# Designing a minibinder against an SGNH hydrolase-type esterase domain-containing protein

The target is an SGNH hydrolase-type esterase domain-containing protein from Noviherbaspirillum sp. Root189.

Target sequence: MLVAAPAFAQASASYVQAENSIAAIDPKWAPSFAAFEQADKEKTPPPGGVLFVGSSSIRLWDGLETQFDALPVVVKRGFGGSRMEDCKTYLGRLVVPYKPRIVLVYAGDNDLAEGRTPEQVRQSFVDFVKGVHAKLPQTRIAYISIKPSPARKALLGKIQRANTLIKDYVASDNSLQFIDIFTPMLDVDGTPRKELFREDALHLNTTGYALWRSVISSYILR

Starting binder: MKLLTSKEYDERLKLLKKEFKKNQKKIKTEKDLEKFIIKFWKDRGWGQPVDLMDYMFVFKKYLKR

Structure prediction before any mutation:
């Protein structure tokens, strides 16, 4: 005997609520999301643009919105200190409202710095992809590889493993891209190129962003 | 609430580093560091530190457990 109707109705109601619900904002992120809301009020981005989400390297990329001449709509939604897991948790606020044709995400080094494993970073990205595609099945997603910063040299092995795991995941799906900024940021001896970083040896300077612009330009499709 | 430019971020980081050095003995935990940064913003009339988590990552390496 199957009691399908009550269980099925409950599952359907749960499913609808999950699809419509937006994750409650952890108070530490409230100022960042308030800033995004204000930016949207001042200039609402048209749908179908190129969206950059992620942590400090996205957040601190001054002028990103205008650095790609062929791209009339570029949206920047970086929040400093965030993890790939946070991008996954908040994708309903970070991605879905903008209906982008492509999302570029940079996150994962903060996850590793907090003690999460490369496998957990990969899983957070997989869950981000699934969550975005559940709402926006046509949106392409590009992972920007985790950079090799001098300040986080001790994590270099874990960074390389996380990049490898995500590259492998991406390889079999034409809607996904892996953008390798890691390799060109190394010197010939395999150490991080210090001249790409600010005095904190963690965040990019203008030379570092020029490199990122050049590499990312070669991957962005119309 | 508007985000700081990268230059403004760096300017505040320089000021924060100076004050951190003066208070380093008192700042032992991540909770201490969080409270310190929030207070530093409040004392200067800067509202909430939108980039709090980034600033915390800069100083976490100096904390003793």
């Amino acid at each position: 005997m199957l009691v399908a109707a009550p269980a099925f109705a409950q599952a359907s109601a749960s499913y609808v609520q999950a699809e419509n619900s937006i994750a409650a904002i952890d108070p530490k992120w409230a100022p960042s999301f308030a800033a995004f809301e204000q930016a949207d009020k001042e200039k609402t981005p048209p749908p179908g643009g190129v969206l950059f989400v992620g942590s400090s390297s996205i957040r601190l990329w001054d002028g990103l919105e205008t650095q790609f001449d062929a791209l009339p709509v570029v949206v920047k939604r970086g929040f400093g200190g965030s993890r790939m897991e946070d991008c996954k948790t908040y994708l309903g606020r970070l991605v879905v409202p903008y209906k982008p044709r492509i999302v570029l995400v940079y996150a994962g080094d903060n996850d590793l710095a907090e003690g999460r494993t490369p496998e957990q970073v990969r899983q957070s990205f997989v869950d981000f992809v699934k969550g975005v595609h559940a709402k926006l099945p046509q949106t392409r997603i590009a992972y920007i590889s985790i950079k090799p910063s001098p300040a986080r040299k001790a994590l270099l092995g874990k960074i390389q493993r996380a990049n490898t795991l995500i590259k492998d995941y991406v390889a079999s799906d034409n809607s996904l891209q892996f953008i390798d900024i890691f390799t060109p940021m190394l010197d010939v001896d395999g150490t991080p190129r210090k001249e790409l970083f600010r005095e904190d040896a963690l965040h990019l300077n203008t030379t570092g962003y020029a490199l990122w612009r050049s590499v990312i330009s070669s991957y962005i499709l119309r | 609430m508007k985000l700081l430019t990268s230059k403004e971020y760096d300017e505040r980081l320089k000021l924060l580093k100076k004050e951190f050095k003066k208070n380093q003995k008192k700042i032992k935990t991540e909770k201490d560091l969080e409270k310190f940064i929030i207070k530093f913003w409040k004392d200067r009339g800067w509202g909430q530190p939108v980039d709090l988590m980034d600033y915390m990552f800069v100083f976490k390496k100096y904390l003793k457990r």

All structures and outcomes here are computed predictions, not measurements.

## Helix 3 and the loop before it

What happens with tyrosine in place of the binder's Asp51 and leucine in place of Asp54? Asp51 forms a salt bridge with the target's Arg59, and Asp54 hydrogen-bonds to its Ser56. The candidate ranks far worse than the starting design and has no reliable pose, possibly because neither replacement can reproduce those interactions.

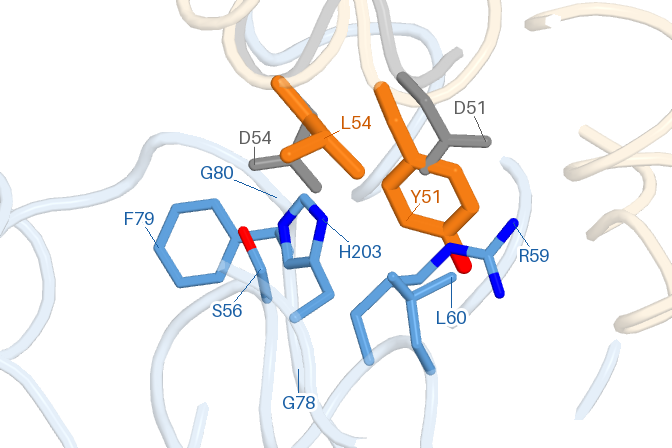
Leu54 and Tyr51 overlaid on the earlier pose near the target's Ser56 and Arg59, with old side chains gray, new ones orange and target residues blue. Each close-up shows one of several predicted models, with close polar atoms joined by dashes; some don't hold up in repeat predictions, and the text doesn't count them.

How about glutamate in place of Met53 and threonine in place of Phe57? Met53 touches the target's Lys28, Trp29 and Gly81; Phe57 touches its Gly81, Asn110 and Glu114. The ranking is about the same, so the starting design stays. Glu53 still meets Lys28 and Trp29, while Thr57 makes little contact, suggesting that the original hydrophobic pair is dispensable.

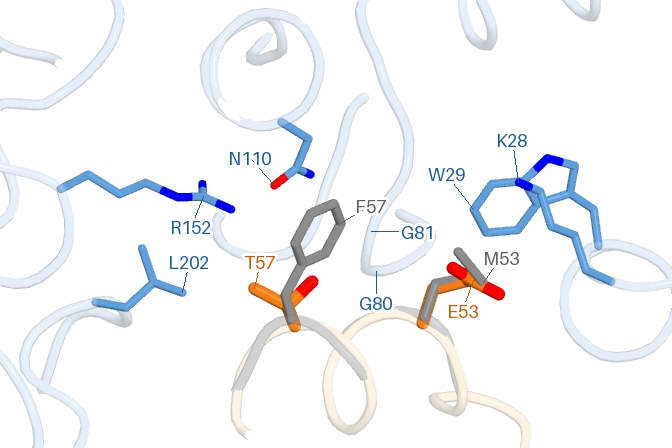
Glu53 and Thr57 with the target's Lys28, Trp29, Arg152 and Leu202.

Suppose we put tyrosine in place of Trp41, glycine in place of Met53, serine in place of Asp54 and arginine in place of Phe57? Trp41 has no steady target contact; the others lie against the target's Gly80 or Gly81. This candidate ranks better and becomes the running best. Ser54 forms a backbone-to-backbone hydrogen bond with Gly80. Arg57 bonds to the Gly81 backbone and pairs with the target's Glu114, despite its like-charged Arg83 nearby. Smaller residues may let the backbones approach, though no mutation is isolated.

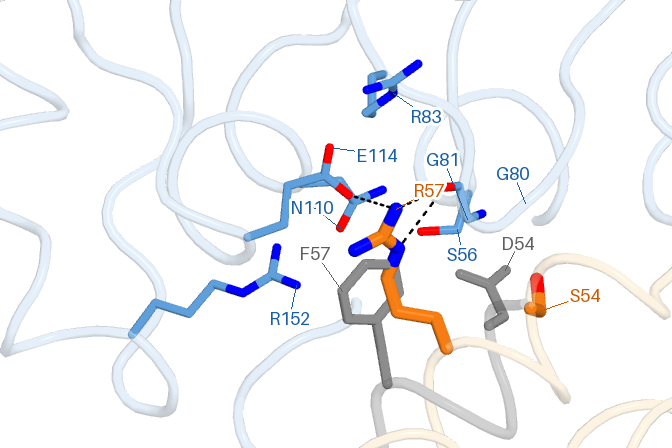
Arg57 and Ser54 with the target's Gly80, Gly81, Arg83 and Glu114.

## The N-terminal region and the loop around Val50

What follows from asparagine in place of both Leu3 and Tyr9, threonine in place of Asp10 and isoleucine in place of Val50? The old residues meet the target's Arg59, Leu60, Arg198 and Ser32/Ala35, respectively. The set is expected to hurt greatly, and no dependable pose emerges. Losing nonpolar packing and the Asp10 salt bridge together may be responsible.

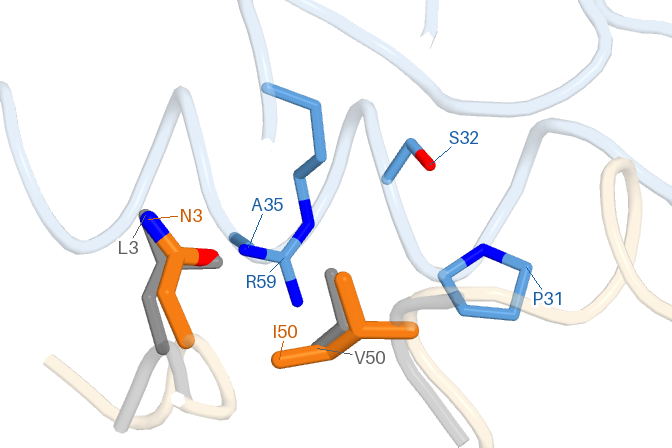
Ile50 and Asn3 with the target's Ser32, Ala35 and Arg59.

Consider aspartate in place of Ser6, lysine in place of both Glu34 and Val50, and proline in place of Gly53: how do they fare? Ser6 hydrogen-bonds to the target's Asp62 and Arg198, Val50 touches its Ala35, and Glu34 and Gly53 only graze the surface. The candidate underperforms badly in silico, with its placement uncertain. Asp6 could repel Asp62, and proline could distort helix 3.

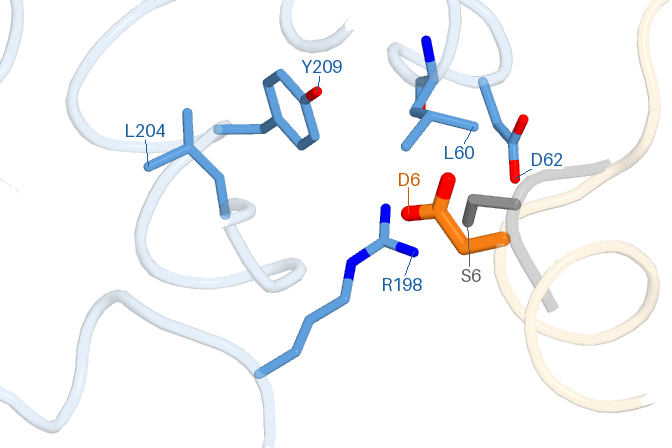
Asp6 overlaid on the earlier pose near the target's Leu60, Asp62 and Arg198.

What about arginine in place of Met1 and asparagine in place of Ser6? Met1 rests on the target's Ala34 and Ala35, while Ser6 sits against its Leu60 and Asp62. This pair ranks far worse and yields no trustworthy pose. The alanines offer arginine no charge partner, and asparagine may not fit serine's bonding geometry.

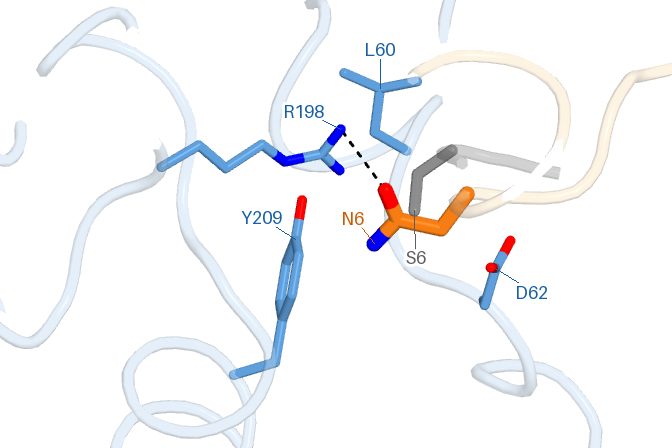
Asn6 with the target's Leu60, Asp62 and Arg198.

Where do lysine in place of Asp10 and phenylalanine in place of Leu52 lead? Asp10 pairs with the target's Arg198, and Leu52 lies against its Lys28 and Pro31. The mutations are expected to hurt severely, leaving the pose unresolved. Charge reversal beside Arg198 is a plausible cause, although the larger ring might also crowd the interface.

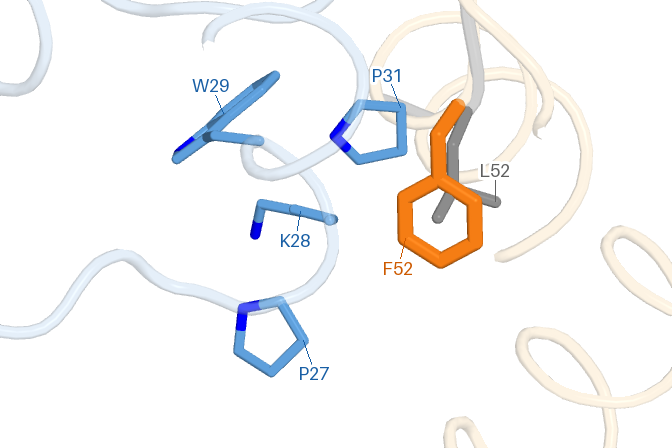
Phe52 overlaid on the earlier pose near the target's Lys28 and Pro31.

## Helix 3 near the target's Gly81 and Asn110

What comes of glutamate in place of Arg57 and glutamine in place of Lys60? Arg57 bonds to the target's Gly81 and Glu114, and Lys60 brushes Glu114. The candidate outperforms the running best in silico and replaces it. The pose shifts, and Glu57 hydrogen-bonds to the target's Ser56, Asn110, His203 and Gly81 backbone, while Gln60 makes little contact. This network probably outweighs the lost salt bridge, though the two mutations are not separated.

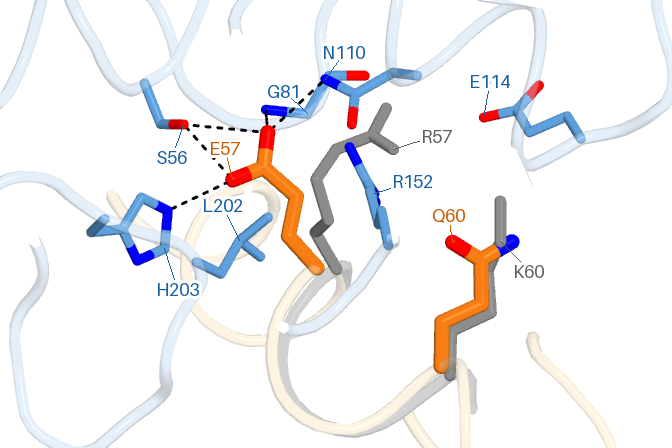
Glu57 and Gln60, with the old binder overlaid on the new pose, near the target's Ser56, Asn110 and His203.

What if we use methionine in place of Gly53, aspartate in place of Ser54, phenylalanine in place of Glu57 and lysine in place of Gln60? Glu57 holds the network just described; the others touch the target lightly. This return to starting residues ranks far worse. Their original contacts largely reappear, but Phe57 cannot make glutamate's side-chain hydrogen bonds, a likely part of the cost. Tyr41 remains, so it alone seems not to explain the earlier gains.

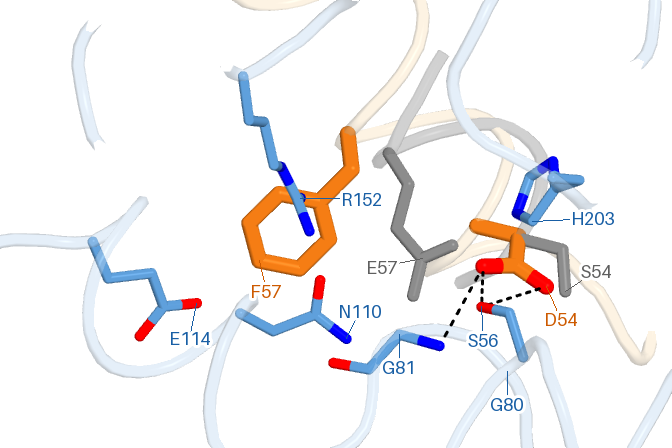
Phe57 and Asp54 with the target's Ser56, Gly81, Asn110 and His203.

## The target's Pro31, Arg59 and His203 surfaces

How does the binder respond to glutamate in place of Leu3 and isoleucine in place of Val58? Leu3 touches the target's Ala35 and Arg59, and Val58 its Asp200. The pair is expected to help and is carried forward. Glu3 keeps the Arg59 packing and adds a salt bridge, while Ile58 also reaches the target's His203. Elsewhere, the binder's Lys17 pairs with the target's Glu199, though Ser6 loses some hydrogen bonds. Better charge matching and fuller packing may both contribute.

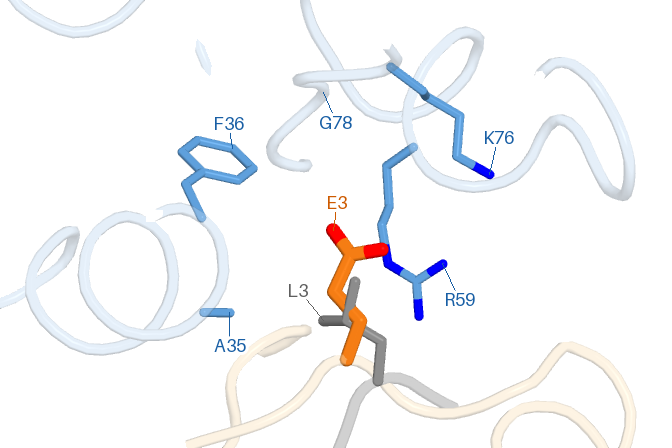
Glu3 with the target's Ala35, Arg59 and Lys76.

What is the effect of phenylalanine in place of Gln48 and glutamate in place of Pro49? Gln48 rests on the target's Pro31, which Pro49 merely skims. The candidate underperforms by a wide margin in silico. Phe48 adds contact with the target's Ala34, but the binder loses Lys17's salt bridge and Val50's backbone bond to the target's Ser32. A disturbed loop may be the reason.

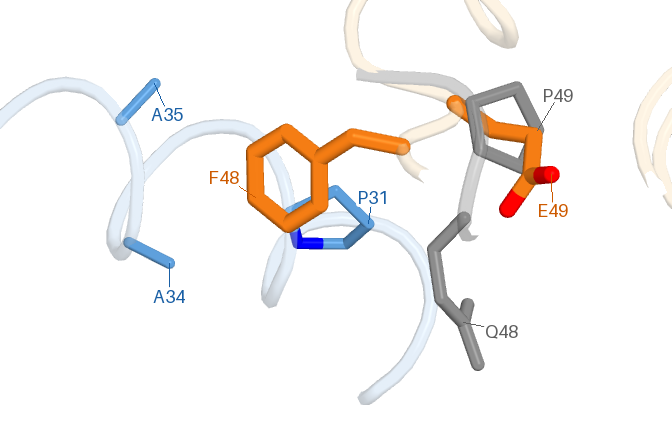
Phe48 and Glu49 with the target's Pro31, Ala34 and Ala35.

Now take leucine in place of both Lys2 and Ile58, threonine in place of Glu3 and phenylalanine in place of Tyr9: what results? Lys2 and Glu3 pair with the target's Glu42 and Arg59; Tyr9 touches its Leu60, and Ile58 its Asp200 and His203. The combination ranks worse. Leu2, Phe9 and Leu58 add contacts with the target's Ala35, His203 and Leu202, respectively, but these apparently cannot offset the salt bridges lost at binder positions 2, 3 and 17.

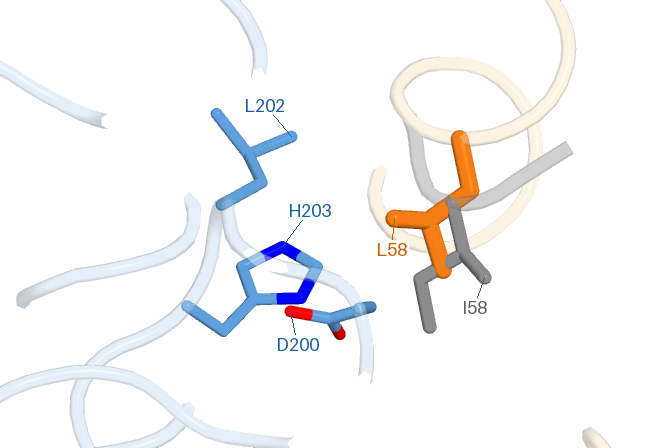
Leu58 with the target's Asp200, Leu202 and His203.

How do isoleucine in place of Val50 and asparagine in place of Glu57 compare? Val50 meets the target's Pro31, Ser32 and Ala35, and Glu57 bonds to its Ser56, Gly81, Asn110 and His203. These mutations are expected to hurt. Ile50 retains only Ala35, and Asn57 just grazes Gly81. Shorter and uncharged, asparagine seems unable to sustain the network, although Ile50 may share the blame.

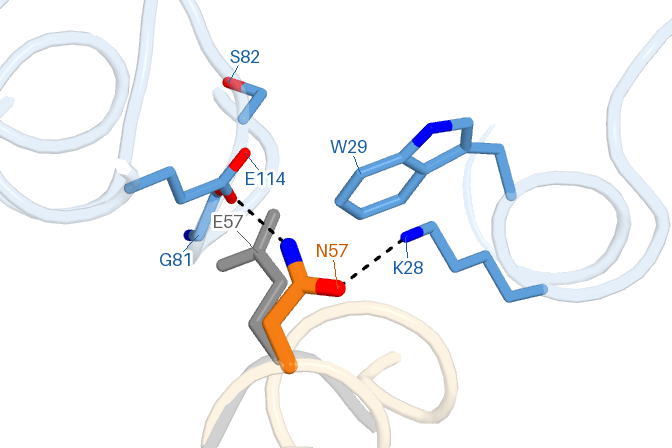
Asn57, with the old binder overlaid on the new pose, near the target's Gly81 and Glu114.

What happens with phenylalanine in place of both Met1 and Glu34, valine in place of Leu4 and arginine in place of Tyr9? Met1 touches the target's Pro31, Glu34 brushes its Lys28, Leu4's backbone bonds to its Arg59, and Tyr9 covers its Leu60. The candidate ranks far worse and lacks a credible pose. Arginine may suit the Leu60 surface poorly, but the cause cannot be singled out.

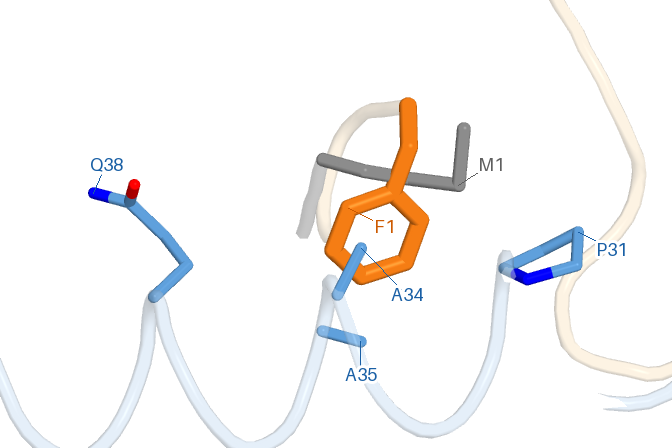
Phe1 overlaid on the earlier pose near the target's Pro31, Ala34 and Ala35.

And isoleucine in place of Met1 with tyrosine in place of Val50? Both old residues lie against the target's Pro31, and Val50 also bonds to its Ser32. In silico, the pair underperforms heavily. Both new residues touch more of the target, with Tyr50 reaching its Arg59, although the backbone bond to Ser32 disappears. The ring may be too bulky, but the contacts do not explain so large a drop.

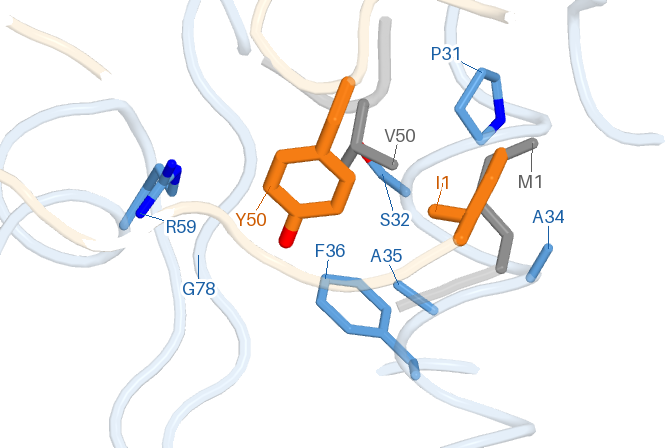
Tyr50 and Ile1 with the target's Pro31, Ser32, Ala35 and Arg59.

What of arginine in place of Lys17 and isoleucine in place of Pro49? Lys17 pairs with the target's Glu199, and Pro49 skims its Pro31. The candidate ranks about level with the running best, which is retained. Arg17 preserves the salt bridge and Ile49 stays peripheral, which probably explains the tie.

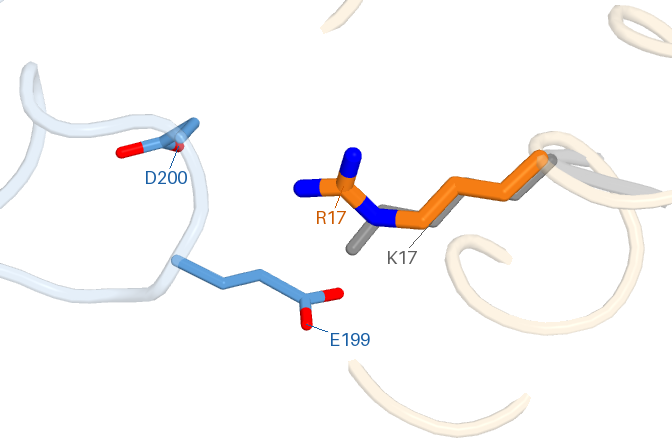
Arg17 with the target's Glu199 and Asp200.

## What this target wants from a binder

The overall best carries Glu3, Tyr41, Gly53, Ser54, Glu57, Ile58 and Gln60. It ranks far better than the starting design, and its interface is predicted with confidence.

Final binder: MKELTSKEYDERLKLLKKEFKKNQKKIKTEKDLEKFIIKFYKDRGWGQPVDLGSYMEIFQKYLKR

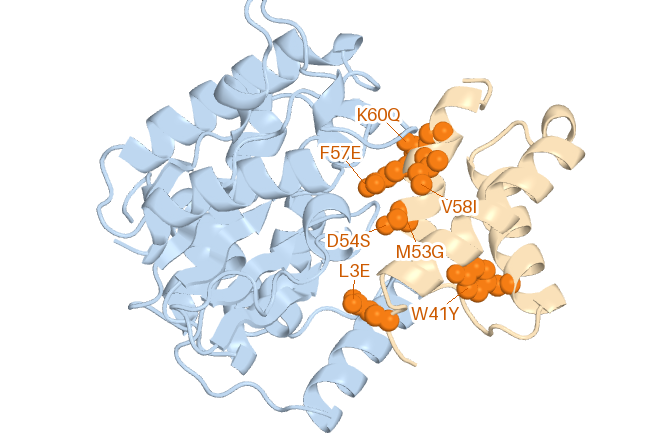
The final complex, with the target pale blue, the binder pale orange and side chains that differ from the start as orange spheres.

The predictions favor glutamate at binder position 57, bonding to the target's Ser56, Gly81, Asn110 and His203, with small residues at 53 and 54 and isoleucine at 58. They also favor matched charges: the binder's Glu3 and Asp51 against the target's Arg59, Asp10 against Arg198, Lys2 against Glu42, and lysine or arginine at 17 against Glu199. The binder's Met1, Gln48 and Val50 cover the target's Pro31, Tyr9 packs against Leu60, and Ser6 bonds to Asp62.

The predictions argue against removing or reversing those charges, shortening Glu57, enlarging Ser6 or Val50, and adding bulk merely to touch more surface. Because every candidate combines mutations, these preferences for individual positions remain inferences.